# Tuning a minibinder against Gll0070

Our target was the Gll0070 protein from Gloeobacterales.

Target sequence: MIPSLTLNFSGGSVAVALPAAAVRSLDAEMQTLLEHLRAASAQTGKKTPRPSSEYRYSGEVFLEVFCNPNLWPSPFAARVLVTLKTSQVRLSVEVDLNQLREDIQVFLQAV

Starting binder sequence: SALSREELIALLRRYYEQRERFRSGSAGAMADLQQEWLELMSDEQLEAERARMLERLPNIHTVEDLERAL

Here is the predicted structure of the unmutated complex.
């Protein structure tokens, strides 16, 4: 039995069982997003558009994490849109990027 | 069949507005920011964003397609 990724957000939490490899891939995508946000926050003058960040996992559950880094003034303010689907449930929530990164590390420490 | 640059920006703007509709706060300020950054993208960058949209919504090629799916 693999541990569950618990996602914490304003108003609640959801836990979903995911393979560790899927969560490691999510971690890598969130690190890339953070690097883009840091670079954008450090840039003065001209705006340099950056590609959207998109993570998708499809298995017994579907998990999608999306962020347009161009909309956020700093990594501290950034939020991501999380869509979780199962055969019975669809959840769409906004999650703080820093909170998501912490939740991922809790999962990865337990595997 | 190929979209003009202007049509592609309109499609992507509408797509991202739909994705962002769950956010609390000012939808107008977010829409303005979305338009601004899309207008800064090269054609290659816009096609990359379209490819990402199509991975999620493979049948959406025009704004009309997107509006019917909403």
């Amino acid at each position: 039995m693999i541990p569950s990724l618990t996602l914490n957000f304003s108003g609640g939490s959801v836990a979903v069982a995911l393979p560790a490899a899927a969560v490691r891939s999510l971690d890598a995508e969130m690190q890339t997003l953070l690097e883009h946000l840091r670079a954008a926050s450090a840039q003065t003058g001209k705006k340099t558009p950056r590609p959207s960040s998109e993570y998708r996992y499809s298995g017994e559950v579907f998990l999608e994490v999306f962020c347009n880094p161009n909309l956020w003034p700093s990594p501290f303010a950034a939020r991501v849109l999380v869509t979780l689907k199962t055969s019975q449930v669809r959840l769409s929530v906004e999650v703080d990027l820093n909170q998501l990164r912490e939740d991922i590390q809790v999962f990865l420490q337990a595997v | 069949s190929a979209l003009s640059r202007e049509e592609l920006i309109a499609l992507l703007r509408r797509y991202y507005e739909q994705r962002e509709r769950f956010r609390s706060g000012s939808a107008g300020a977010m829409a303005d920011l979305q338009q601004e950054w899309l207008e800064l993208m090269s054609d290659e960058q816009l096609e990359a964003e379209r490819a990402r949209m199509l991975e999620r919504l493979p049948n959406i090629h025009t704004v009309e397609d997107l509006e019917r799916a909403l």

Structures and outcomes alike were computed rather than measured, so every statement about binding is a prediction drawn from a modelled interface.

## Step 1: Arg19Asn

We began in the binder's first helix with Arg19Asn, which was predicted to diminish binding. The arginine had formed salt bridges with the target's Glu54 and Glu64 while resting against Phe66. With asparagine, the binder could not be placed reliably on the target. A short, neutral amide was presumably a poor substitute for a long, positive side chain beside those acids. The starting design remained our baseline.

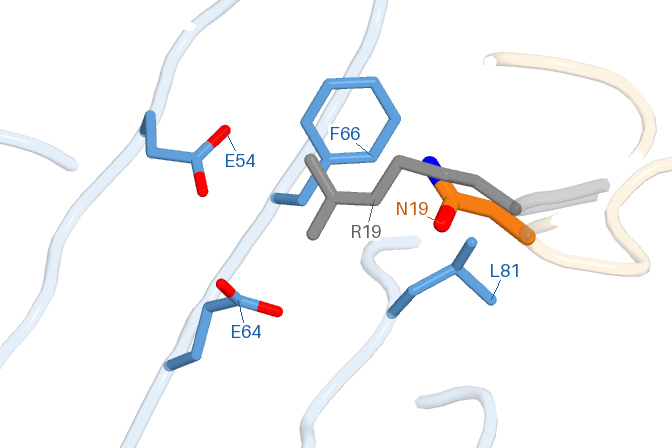
Arg19Asn laid onto the earlier design's pose, with the old side chain gray, the new one orange, and target Glu54, Glu64, Phe66 and Leu81 blue. The close-ups each come from a single predicted structure, whose polar contacts are dashed; the text goes by what most predictions agree on, which may be fewer bonds.

## Step 2: Arg52Lys

With Arg52Lys, in the binder's third helix, predicted affinity increased greatly. Arginine had only grazed the target's Ser52 and Arg56, whereas lysine hydrogen-bonded to the backbone and side chain of that serine. Notice that the charge stayed the same. The likely difference was geometry, with lysine's compact ammonium group fitting where the broad guanidinium had not. This variant became the baseline.

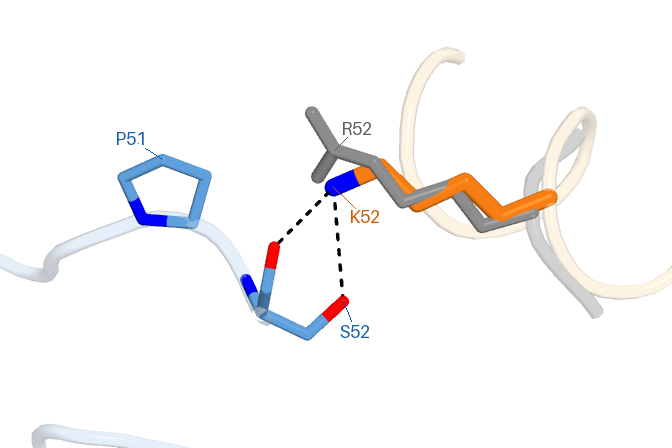
Arg52Lys on the binder, beside the target's Pro51 and Ser52.

## Step 3: Arg19Ile

Back in the first helix, the Arg19Ile variant was predicted to bind far worse, and it was set aside. No dependable pose emerged, so we can reason only from what was removed. Isoleucine might in principle have suited the ring of target Phe66, but it had neither the reach nor the charge for arginine's salt bridges to Glu54 and Glu64.

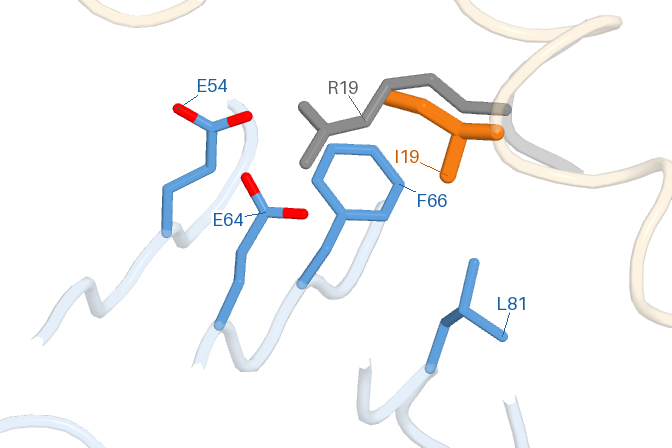
Arg19Ile, with target Glu54, Glu64, Phe66 and Leu81.

## Step 4: Arg19Met

At the same position, Arg19Met was predicted to diminish binding sharply. Again the binder's placement was uncertain. Methionine is long and flexible, much like the stem of arginine, so this result suggested that length was not enough and that the target's Glu54 and Glu64 called for a positive partner. The baseline kept its arginine.

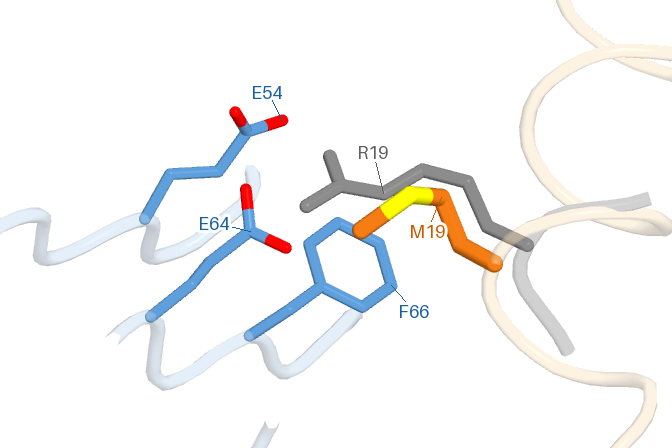
Arg19Met, shown with Glu54, Glu64 and Phe66 of the target.

## Step 5: Trp37Met

Next came Trp37Met in the binder's second helix, and predicted affinity decreased. Tryptophan had lain against the target loop residues Pro49, Asn68 and Asn70 and hydrogen-bonded to the backbone of Arg50. Methionine touched Lys47, Pro49 and Asn70, but gave up Asn68 and the hydrogen bond.

Farther away, binder Arg23 stopped packing against target Glu94, as did binder Arg56 against target Glu64. The broad, rigid indole probably seated the binder in a way that a flexible chain could not. Trp37 stayed.

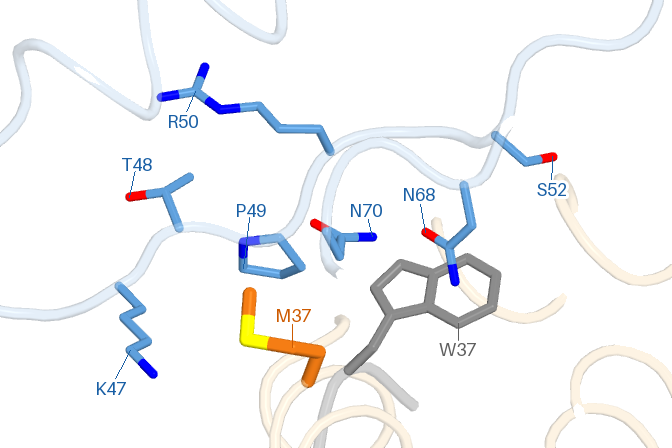
Trp37Met among target residues including Lys47, Pro49, Arg50, Asn68 and Asn70.

## Step 6: Glu49Asn

The design carrying Glu49Asn, in the third helix, was predicted to bind much worse and was dropped. The binder's glutamate had hydrogen-bonded to the backbone and side chain of target Ser52, and the asparagine variant found no convincing position on the target. This mutation shortened the side chain and removed its charge, so either loss could have been responsible.

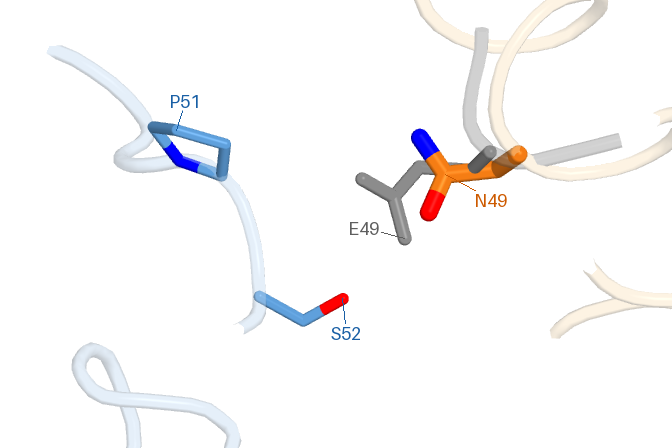
Glu49Asn next to target Pro51 and Ser52.

## Step 7: Glu36Arg

Glu36Arg, a charge reversal in the second helix, left predicted affinity essentially unchanged. The glutamate's salt bridge to target Lys47 disappeared, and arginine found no lasting partner. Meanwhile, binder Tyr16 gained a hydrogen bond to target Ser52, and binder Arg23 bonded to the backbone of target Arg79. Perhaps those gains offset the loss, or perhaps the bridge was worth little to begin with. The baseline did not change.

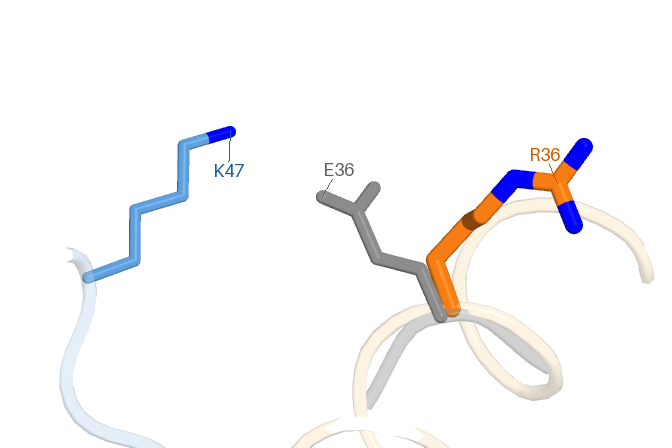
Glu36Arg and the target's Lys47.

## Step 8: Phe22Gly

In the loop after the binder's first helix, Phe22Gly was predicted to boost binding. Phenylalanine had leaned on target Ser92, while glycine made no persistent contact. Elsewhere, binder Tyr16 gained a hydrogen bond to target Ser52, but that had also appeared in the previous step without a net benefit.

The contacts therefore did not really explain the result. Glycine may have let the loop relax, or the bulky ring may have sat awkwardly by a small polar residue. Gly22 was carried forward.

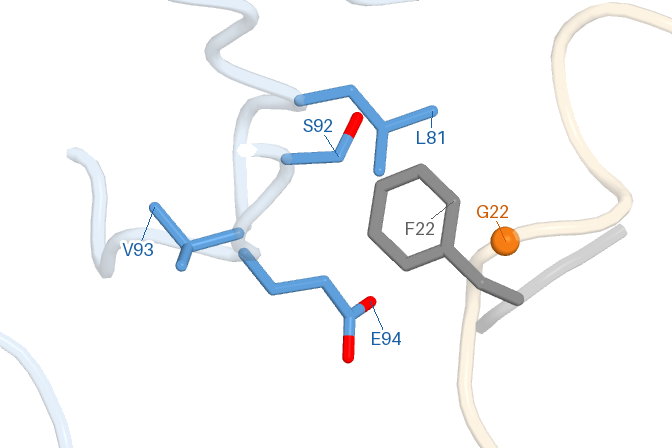
Phe22Gly, with target Leu81, Ser92, Val93 and Glu94.

## Step 9: Glu49Leu

When Glu49Leu was made in the third helix, predicted affinity decreased steeply, and the baseline stood. There was no trustworthy model of the complex to inspect. Leucine's hydrocarbon side chain cannot accept hydrogen bonds, so the probable cost was the loss of glutamate's hold on target Ser52.

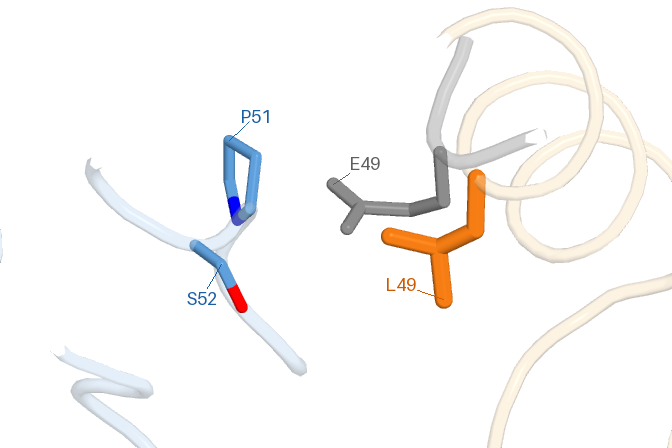
Glu49Leu alongside Pro51 and Ser52 of the target.

## Step 10: Arg23His

With Arg23His, right beside the new glycine, the binder was predicted to bind better. Arginine had packed against target Trp72, Leu81 and Glu94, with a salt bridge to Glu94 and a hydrogen bond to the Arg79 backbone. Histidine kept those packing partners, lay against Arg79 instead of bonding to it, and hydrogen-bonded to Glu94.

Its neighbours adjusted too. Binder Glu20 gained contact with target Phe66 and a hydrogen bond to Asn68, and binder Ser24 bonded to target Arg79, although binder Gln34 lost touch with target Leu71. The compact ring plausibly let this stretch settle more snugly, making up for the salt bridge. His23 joined the baseline.

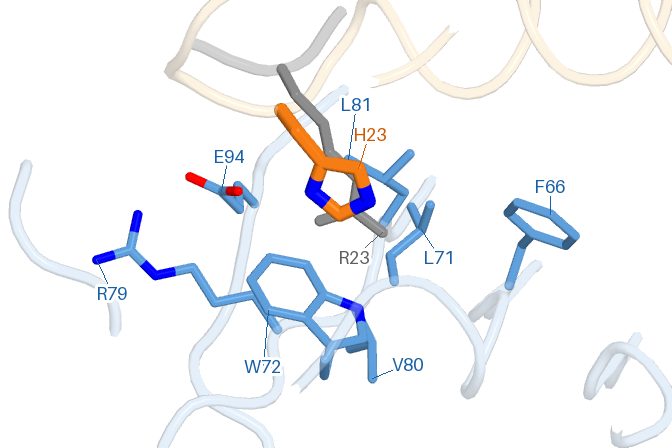
Arg23His among target residues including Trp72, Arg79, Leu81 and Glu94.

## Step 11: Glu20Gln

Glu20Gln, in the first helix, was predicted to diminish binding severely. Glutamate had touched target Phe66 and Leu71 and hydrogen-bonded to Asn68, but glutamine retained only Leu71. In the adjoining loop, binder His23 came away from target Arg79 and Leu81, and binder Ser24 lost its bond to Arg79.

Because these side chains are nearly the same size, the carboxylate, a stronger hydrogen-bond acceptor, seemed to be what held this region in place. Glu20 was retained.

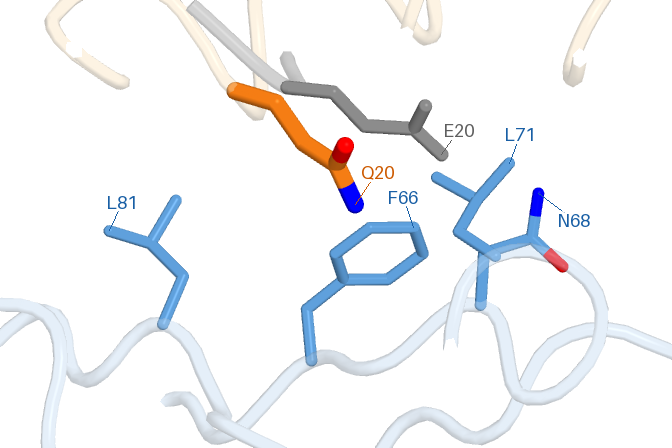
Glu20Gln, with target Phe66, Asn68, Leu71 and Leu81.

## Step 12: Glu49Gln

The same exchange in the third helix, Glu49Gln, gave a design predicted to bind far worse. Where glutamate had hydrogen-bonded to target Ser52, glutamine merely brushed Pro51 and Ser52. Binder Tyr16 lost its contacts with that serine, and binder Lys52 lost a hydrogen bond to it. Binder Met30 did reach target Trp72, but the binder's Arg56 came up against the target's own Arg56, bringing like charges together.

Glutamine has glutamate's length, so, taken with asparagine and leucine, it pointed to the negative charge as the important feature. The baseline kept Glu49.

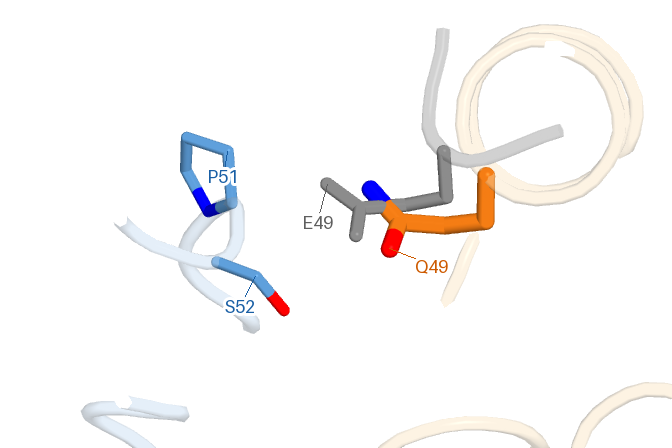
Glu49Gln near the target's Pro51 and Ser52.

## Step 13: Leu40Tyr

In the second helix, Leu40Tyr made no appreciable difference to predicted binding and was not adopted. Leucine had rested on target Lys47 and Pro49, and tyrosine rested on Lys46 and Pro49. Binder Leu33 lost contact with target Leu71, and binder Glu36 lost its packing and salt bridge with target Lys47. This target loop apparently had room for a larger side chain without rewarding it.

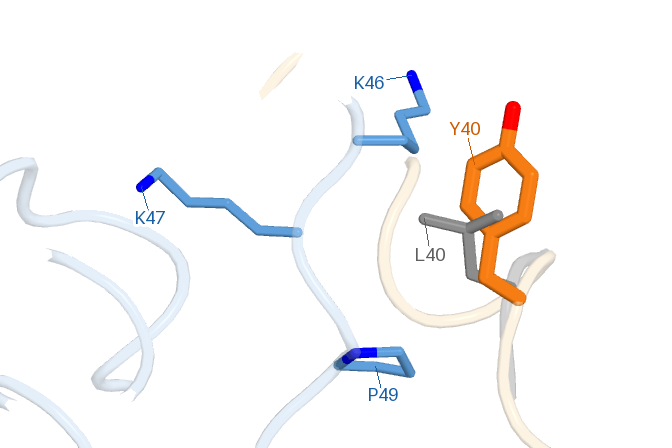
Leu40Tyr beside target Lys46, Lys47 and Pro49.

## Step 14: Arg19Met

Arg19Met came up again, now on a baseline containing Gly22 and His23, and predicted affinity decreased. This time there was a pose to examine. Methionine preserved the packing against target Phe66 but lost the salt bridges to Glu54 and Glu64. Binder Trp37 gained contact with target Pro49, binder Glu36 stopped packing against target Lys47, and the Arg56 residues of binder and target drew close.

The penalty was milder than before, yet covering the aromatic ring still seemed no substitute for pairing with the acids. Arg19 remained.

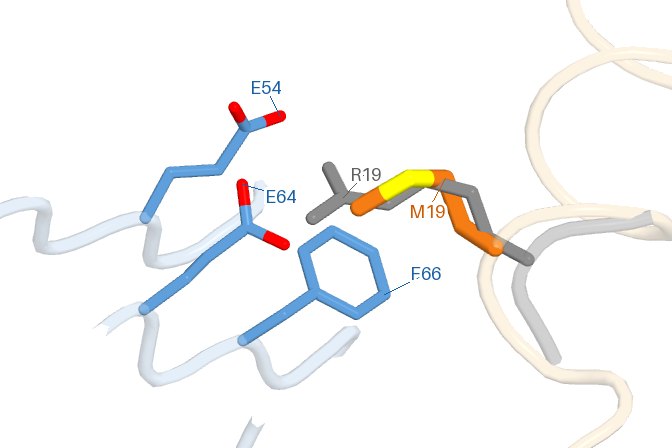
Arg19Met, drawn with target Glu54, Glu64 and Phe66.

## Step 15: Lys52Tyr

Lys52Tyr, in the binder's third helix, was predicted to diminish binding greatly, so lysine stayed. It had donated hydrogen bonds to target Ser52, and the tyrosine variant could not be positioned with any certainty. Tyrosine can also donate a hydrogen bond, but from the tip of a rigid, uncharged ring. Together with the original arginine, this suggested a preference for a small positive group on a flexible chain.

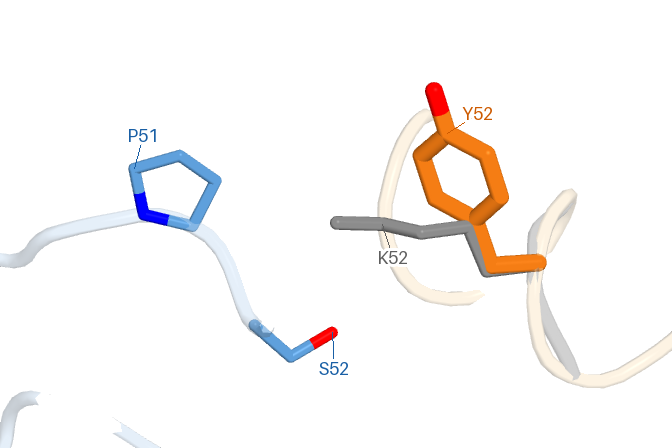
Lys52Tyr laid onto the earlier design's pose, with target Pro51 and Ser52.

## Step 16: Tyr16Phe, Gln18Asp and Gln34Asn

Tyr16Phe and Gln18Asp in the first helix arrived with Gln34Asn in the second, and together they were predicted to boost binding. Phe16 kept tyrosine's packing against target Ser52 and Phe66 while giving up the hydrogen bond to the serine. Position 18 had no stable contact with the target before or after. Asn34 hydrogen-bonded to target Asn68, where the longer glutamine had lacked a regular partner, and binder Trp37 gained contact with target Pro49.

The new bond and packing may have helped, but no mutation was tested alone, so none could be given the credit. All three were kept.

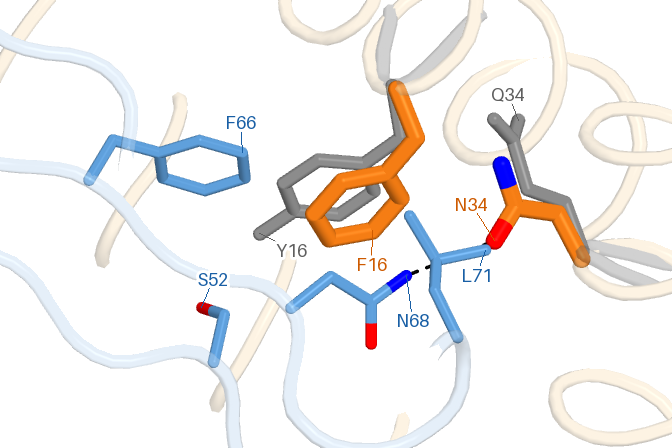
Tyr16Phe and Gln34Asn, with target Ser52, Phe66, Asn68 and Leu71.

## What this target wants from a binder

That last baseline was the best design overall, predicted to bind far better than the start, and its interface was modelled with confidence. It carried Tyr16Phe, Gln18Asp, Phe22Gly, Arg23His, Gln34Asn and Arg52Lys.

Final binder sequence: SALSREELIALLRRYFEDRERGHSGSAGAMADLNQEWLELMSDEQLEAERAKMLERLPNIHTVEDLERAL

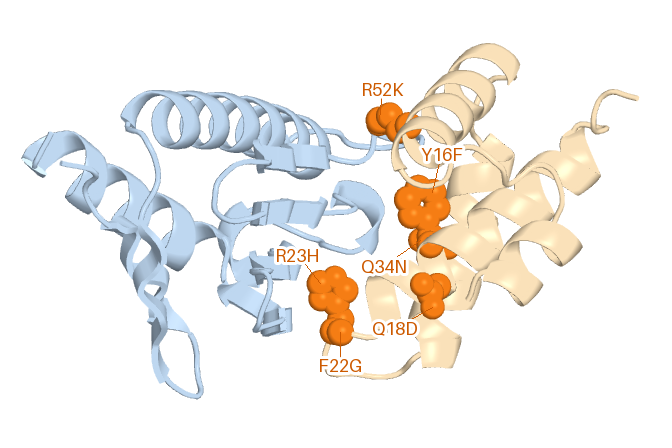
The whole final complex, with the target pale blue, the binder pale orange, and side chains that differ from the start as orange spheres.

So what should you take away? The predictions favored precisely placed charges on the binder: arginine at 19 for the target's Glu54 and Glu64, glutamate at 20 for target Asn68, and glutamate at 49 with lysine at 52 for target Ser52. Notice that several of those charges served neutral, polar partners.

Around them, the predictions favored a broad aromatic ring at binder position 37, against target Pro49, Asn68 and Asn70. In the binder's loop they preferred glycine at 22 and histidine at 23, the latter facing target Trp72, Arg79, Leu81 and Glu94. Phe16, Asp18 and Asn34 were supported only as a set, while positions 36 and 40 tolerated the replacements tried.

The changes to avoid, as far as these predictions went, were a flexible methionine at 37, a bulkier side chain at 52, and loss of charge at 19, 20 or 49, even when the replacement had nearly the same shape.